Q: The target is a bacterial DUF3630 family protein: MASSLAAVEEPQMNWRIAQTDRDAEVVMLVNPALDWDSFPTLAEALLQEWELVALERECSADRHSWLLEFEGSRFRLEYEHYSGCWLAVEQPADAEVLLWLARQHQG

The starting binder is a nanobody: EVQLLESGGGEVQPGGSLRLSCAASGFTFSDNAMSWYRQAPGKQREWVSTITSDGTTYYAESVKGRFTISRDNAKNTLYLQMSSLRAEDTAVYYCAKYKYKPLPPPGTYRMELYWGQGTLVTVKP

Predicted starting complex, target first:
């Protein structure tokens, strides 16, 4: 039945870096399939692709905030409906690791 | 109490097919996104596929075109149809869902993955 196969009819879009803001120490991300409901699924795919580990996964009615770790450095993956999705550092010392990581996945 | 029970694992030849099932209870199955993860010997558990409550599907790149996730909400059952199996697909496969725990600010939650016991898939050399 077509409805039972709907899962095959919606191709996934890959994550892309939309902008790196060095002054704010933020990497803006886009994914055309992203909304509040899809965020946990798409974030798990991002974690696997970027080799990140989730330490905490928090959500509320209008946002997600996941604490991530990459080789000892810590980032927050944030989602807000109107602001979009981004990675930010927990500490300024981790900013260079975040920026380096973003360059590895810039395409 | 949330319970997830995987079945359908076994030994299969390269290029073969296998269908995994996960019987779910202790929550409203139709309201929840459901996932498959796998863990090969000596490796970290990795995400394989997710199906949302509205039926939208997502796949890891390594399994796209070969695996199909589906659900039967009337039977509270999650499926993974695997085809074109390769040696690197050998792993214990886990059914998973998020659990939500309230945090002190009202309306804020901690999400945690809850796993079944797993079912072993072995692709013979």
């Amino acid at each position: 039945m077509a409805s039972s196969l709907a899962a095959v009819e919606e191709p996934q879009m890959n994550w892309r870096i939309a902008q790196t803001d060095r002054d704010a120490e933020v990497v803006m991300l886009v994914n055309p399939a992203l909304d509040w409901d899809s965020f946990p699924t798409l974030a798990e795919a991002l974690l696997q692709e970027w080799e990140l580990v989730a330490l905490e996964r928090e959500c509320s009615a209008d946002r997600h905030s996941w604490l991530l770790e990459f080789e000892g450095s810590r980032f927050r993956l944030e989602y807000e409906h109107y602001s979009g999705c981004w990675l930010a550092v927990e500490q300024p010392a981790d900013a260079e690791v975040l920026l380096w990581l973003a360059r590895q996945h810039q395409g | 109490e949330v319970q997830l029970l995987e079945s359908g694992g076994g030994e299969v030849q390269p290029g073969g097919s296998l269908r995994l099932s996960c019987a779910a209870s202790g929550f409203t199955f139709s309201d929840n996104a459901m996932s498959w993860y796998r863990q090969a010997p000596g490796k970290q558990r990795e995400w394989v596929s997710t199906i949302t409550s509205d039926g939208t599907t997502y796949y890891a790149e390594s399994v796209k075109g070969r695996f199909t996730i589906s659900r039967d909400n009337a039977k509270n059952t999650l499926y993974l149809q695997m085809s074109s199996l390769r040696a690197e697909d050998t792993a214990v496969y886990y059914c998973a869902k998020y659990k939500y725990k309230p945090l002190p600010p009202p309306g804020t939650y901690r999400m945690e993955l809850y796993w079944g016991q797993g079912t072993l898939v072995t692709v013979k050399p």

Where do they meet?

A: The nanobody's framework and CDR2 lie against a target helix bearing Thr41, Leu42, Glu44 and Ala45, while CDR3 pairs its backbone with a target strand at Arg57 and Cys59. Numbering is sequential along each chain, with no antibody scheme. All structures and outcomes here are predictions, with no affinity measurements behind them.

Q: What happens with isoleucine in place of Tyr58, a CDR2 residue resting on the target's Thr41 and Leu42?

A: The modelled interface deteriorates sharply, and the mutant has no reliable placement. Isoleucine may fit poorly in this setting, but there are no contacts to show why.

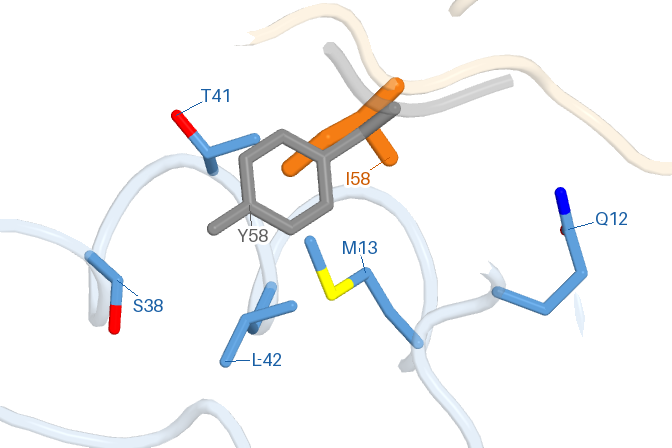
Isoleucine (orange) in place of Tyr58 (gray), with target residues including Thr41 and Leu42 in blue. The close-ups each come from a single predicted structure, whose polar contacts are dashed; the discussion ignores those that don't recur across predictions.

Q: And histidine in place of Thr57, which grazes the target's Glu10 and Gln12?

A: The modelled interface holds steady. Histidine only brushes target Glu9, so the position seems peripheral.

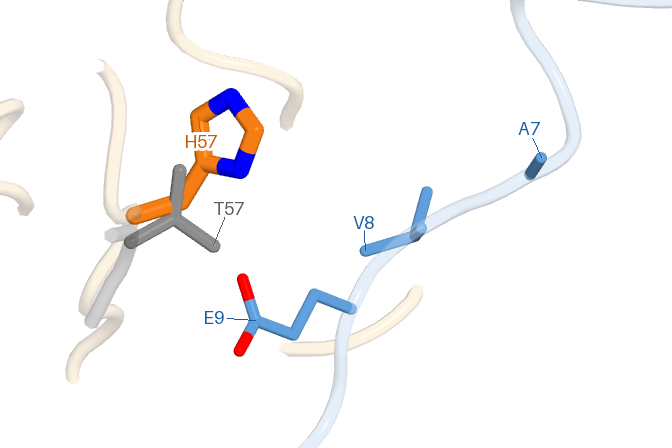
Histidine in place of Thr57, near target Ala7, Val8 and Glu9.

Q: In CDR3, Leu113 lightly touches target Glu44 and Arg57. What does serine do in its place?

A: The modelled interface deteriorates. Serine makes no lasting contact, and the binder's Tyr98 loses its hydrogen bond to Glu44 and its packing on Arg57, among other shifts. Leucine may help position that tyrosine.

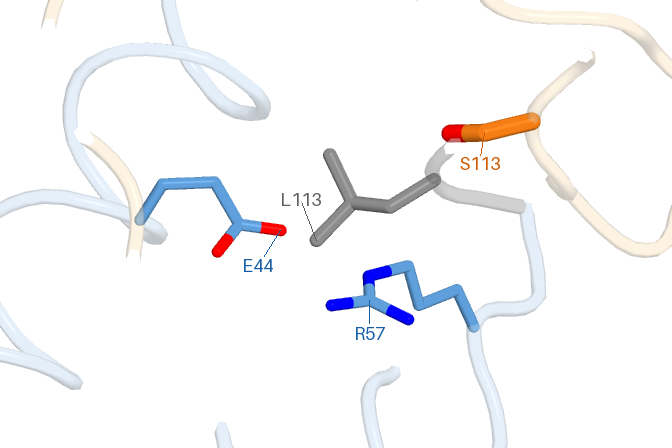
Serine in place of Leu113, with target Glu44 and Arg57.

Q: What about valine in place of Thr108, a CDR3 residue skimming target Cys59 and Ser60?

A: Little changes in the modelled interface. The similarly shaped valine skims the same residues, suggesting the hydroxyl is dispensable.

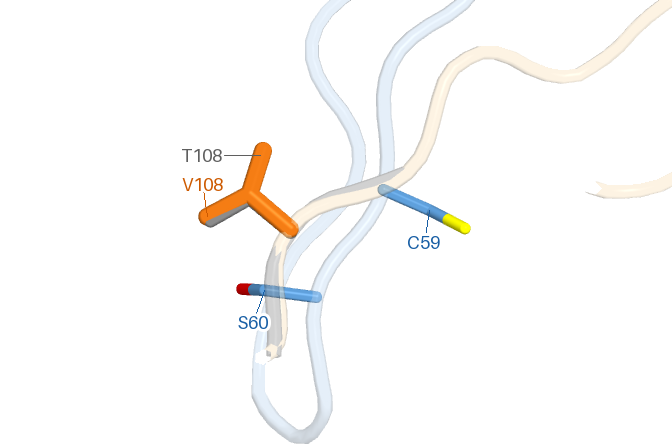
Valine in place of Thr108, beside target Cys59 and Ser60.

Q: Nearby, Arg110 lies against target Glu56 and forms a salt bridge with Glu58. How does tryptophan fare in its place?

A: With this edit the modelled interface deteriorates. Tryptophan still meets Glu56 but cannot form the salt bridge, and a bulky neutral ring probably suits this acidic patch poorly.

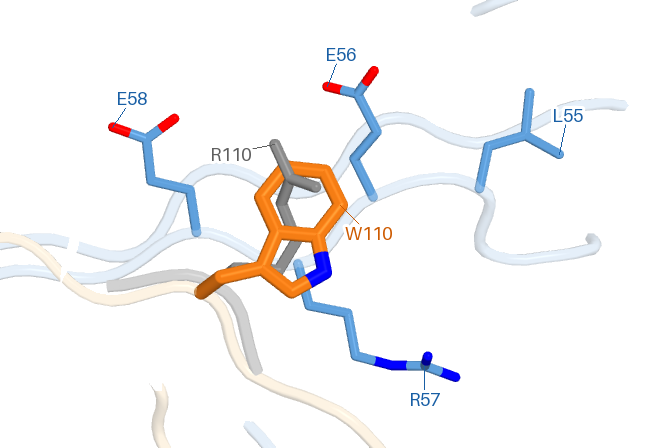
Tryptophan in place of Arg110, along target Glu56, Arg57 and Glu58.

Q: What of arginine in place of Thr56, in CDR2, which scarcely reaches target Glu10?

A: The modelled interface improves, and this mutant replaces the starting design as the parent. Arginine forms a salt bridge with target Asp35, so a longer polar side chain may suit the spot.

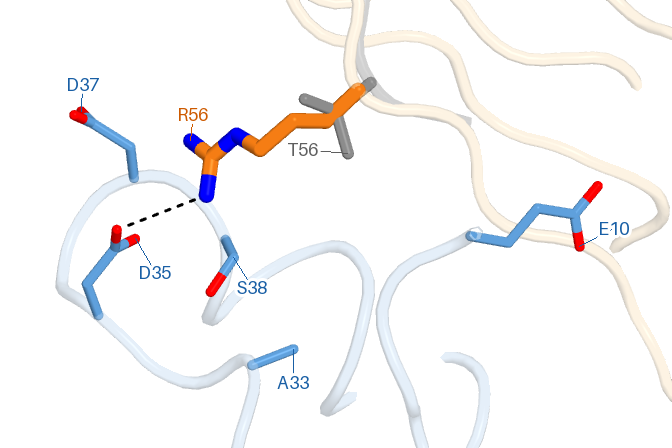
Arginine in place of Thr56, with target Glu10, Ala33 and Asp35.

Q: Thr50, also in CDR2, sits against target Thr41. What if glycine takes its place?

A: The modelled interface improves, so Gly50 joins Arg56 in the parent. Glycine hardly touches Thr41, but the binder's Tyr37 gains a hydrogen bond to target Glu44, its Tyr98 packs against that glutamate, and its Thr52 meets target Ser38. Binder Trp47 gives up contact with target Met13 and a backbone hydrogen bond to Gln48. Removing the side chain may let the helix settle differently.

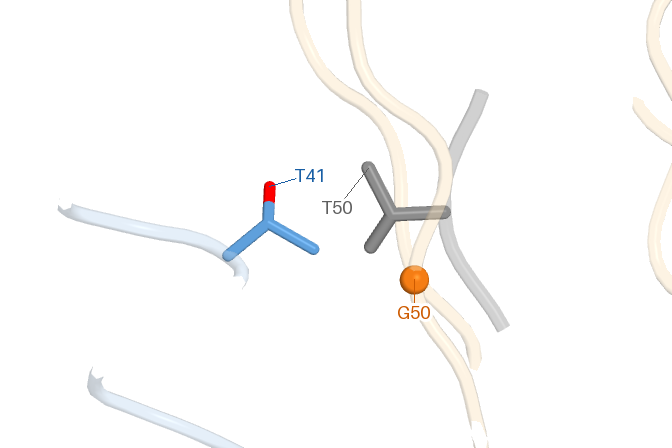
Glycine in place of Thr50, facing target Thr41.

Q: And glutamine in place of neighbouring Ile51, which just brushes target Thr41?

A: The modelled interface is much the same, and the parent stays. Glutamine's contact is equally faint, perhaps because the side chain points away.

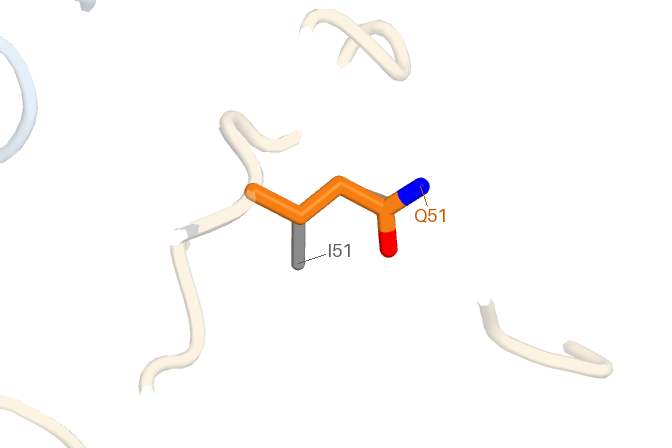
Glutamine in place of Ile51, with no target residue near enough to draw.

Q: Met111 in CDR3 nestles against target Pro40, Arg57 and Cys59, pairing backbones with Arg57. What does glutamine do in its place?

A: The modelled interface deteriorates severely, leaving no dependable pose. Glutamine is similar in length, but its polar amide is probably costly to bury in this largely nonpolar spot.

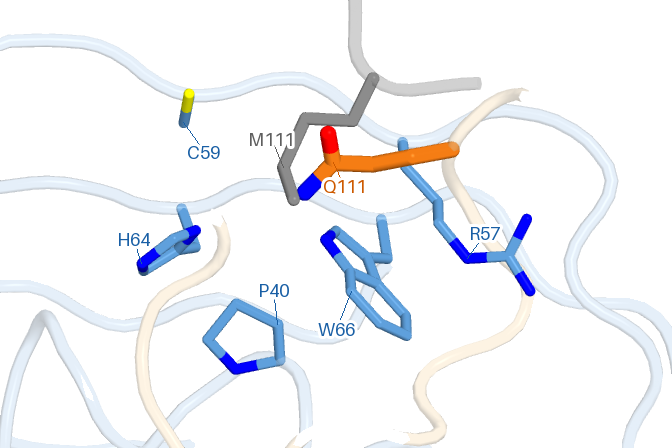
Glutamine in place of Met111, laid onto the parent's pose among target Pro40, Arg57, Cys59 and Trp66.

Q: The binder's Tyr58 now rests on target Met13, Thr41 and Leu42. How about histidine in its place?

A: Here the modelled interface deteriorates greatly, and the mutant cannot be placed with confidence. The more polar ring may be a poor match for this mostly hydrophobic patch.

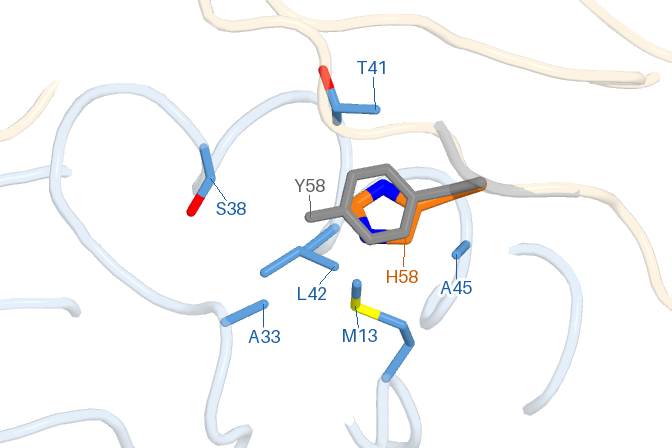
Histidine in place of Tyr58, laid onto the parent's pose by target Met13, Thr41 and Leu42.

Q: What about glutamine in place of Arg56, which bridges to target Asp35 and hydrogen-bonds to the backbone of Ala33?

A: The modelled interface stays about level, and the parent keeps arginine. Glutamine loses both bonds and merely grazes target Glu10 and Pro11. The salt bridge therefore seems inessential, and the contacts don't explain why glutamine does as well.

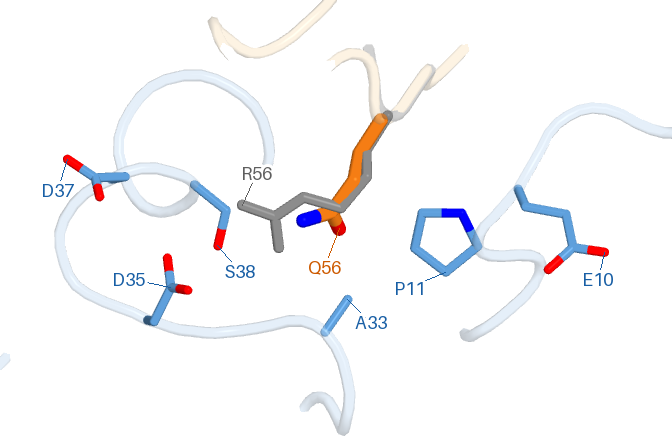
Glutamine in place of Arg56, with target Glu10, Pro11, Ala33 and Asp35.

Q: And lysine in place of Arg110, which in this parent leans on target Glu56 without the earlier salt bridge?

A: There is no clear change in the modelled interface, so arginine stays. Lysine only skims target Arg57, while binder Tyr58 picks up target Gln12. Given the tryptophan mutant, a flexible positive side chain may matter more than any particular contact.

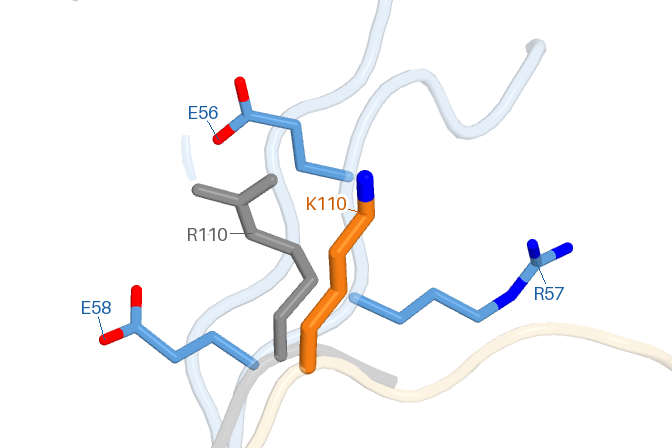
Lysine in place of Arg110, beside target Glu56, Arg57 and Glu58.

Q: The binder's Leu113 now packs against target Arg57. What happens with alanine in its place?

A: The modelled interface deteriorates. Alanine keeps no steady contact, and binder Tyr109 loses its packing on target Cys59. As with serine, a small residue seems to leave CDR3 less well supported.

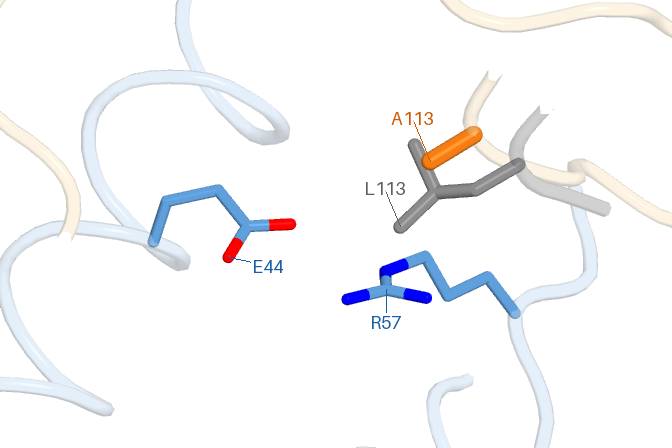
Alanine in place of Leu113, with target Glu44 and Arg57.

Q: What about valine in place of Tyr58, against target Met13, Thr41 and Leu42?

A: The modelled interface improves, making this mutant the parent. Valine sits on target Thr41 and Ala45, where a compact nonpolar group plausibly fits the helix. The contacts don't explain why the similar isoleucine fares so badly. It is slightly larger, but its parent also lacks Gly50 and Arg56, so size and context cannot be separated.

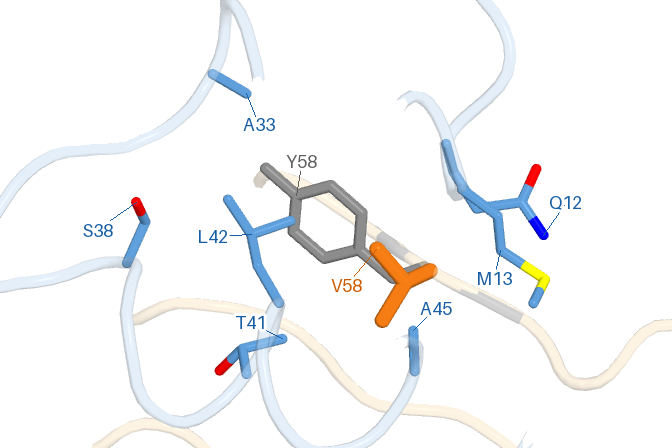
Valine in place of Tyr58, with target Met13, Thr41, Leu42 and Ala45.

Q: Tyr98 in CDR3 contacts target Pro40, Glu44 and Arg57, and hydrogen-bonds to Glu44. How does asparagine fare in its place?

A: The modelled interface deteriorates steeply. Asparagine retains only a faint touch on Pro40. Binder Arg110 leaves target Glu56, although binder Glu61 gains a backbone hydrogen bond to target Gln48. Asparagine is probably too short to span helix and strand as tyrosine does.

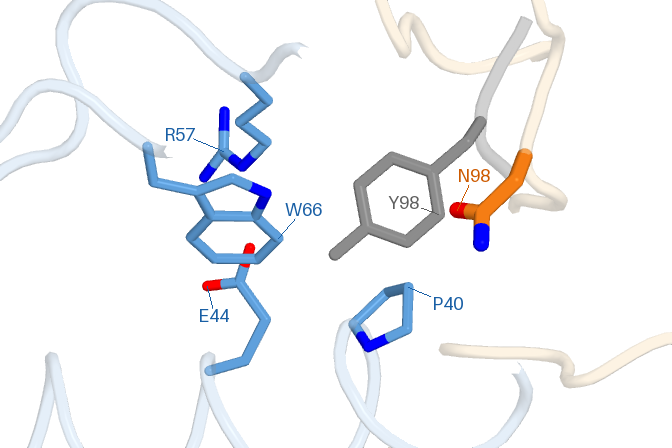
Asparagine in place of Tyr98, with target Pro40, Glu44, Arg57 and Trp66.

Q: And tyrosine in place of Leu103, the CDR3 residue lying on target Glu58?

A: The modelled interface is essentially unchanged, and leucine stays. Tyrosine hardly reaches Glu58. Binder Val58 gains contact with target Met13 while binder Tyr109 loses its packing on target Cys59, shifts that may offset each other.

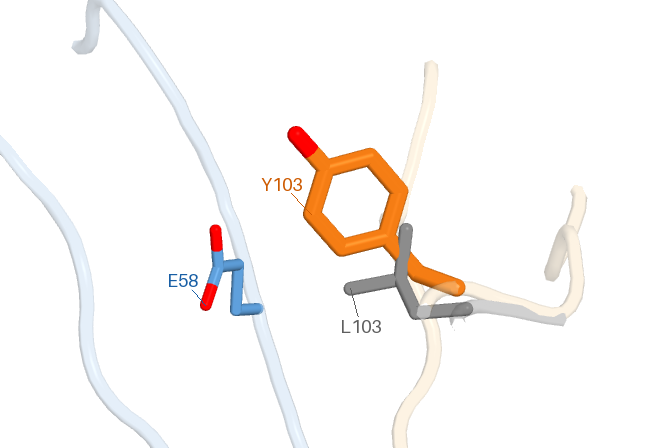
Tyrosine in place of Leu103, next to target Glu58.

Q: Which design comes out best overall?

A: It has glycine in place of Thr50, arginine in place of Thr56 and valine in place of Tyr58. Its modelled interface improves greatly on the start and is predicted with confidence.

Its sequence is: EVQLLESGGGEVQPGGSLRLSCAASGFTFSDNAMSWYRQAPGKQREWVSGITSDGRTVYAESVKGRFTISRDNAKNTLYLQMSSLRAEDTAVYYCAKYKYKPLPPPGTYRMELYWGQGTLVTVKP

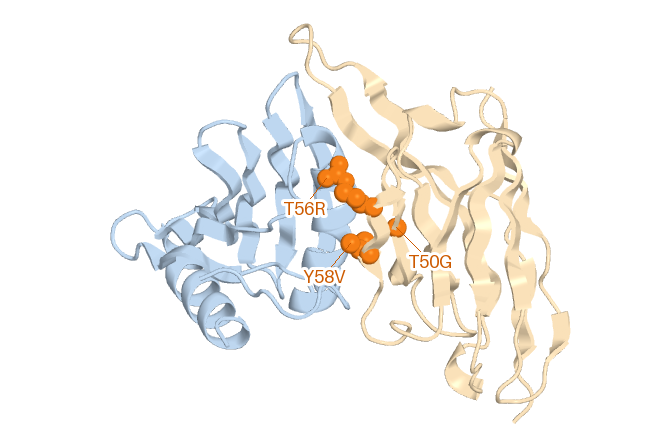
The whole final complex, target pale blue and binder pale orange, with the edits at positions 50, 56 and 58 as orange spheres.

Q: So what does this target want from a binder?

A: The predictions favor a CDR3 that pairs with the target strand through the backbones of Tyr109 and Met111. They favor a long nonpolar side chain at 111, against target Pro40 and Cys59, and tyrosine at 98, packing across helix and strand and bonding to target Glu44. Leucine's bulk at 113 appears to support the loop, and either arginine or lysine suits 110, by the strand's glutamates.

Against the helix, where framework Trp47 also packs, they favor glycine at 50 and, in that setting, compact valine at 58. A long polar residue, arginine or glutamine, serves at 56. Binder positions 51, 57, 103 and 108 each tolerate the one replacement tried.

The predictions argue against glutamine at 111, asparagine at 98, small residues at 113, tryptophan at 110 and histidine at 58. Isoleucine at 58 is also one to avoid, at least in the starting design.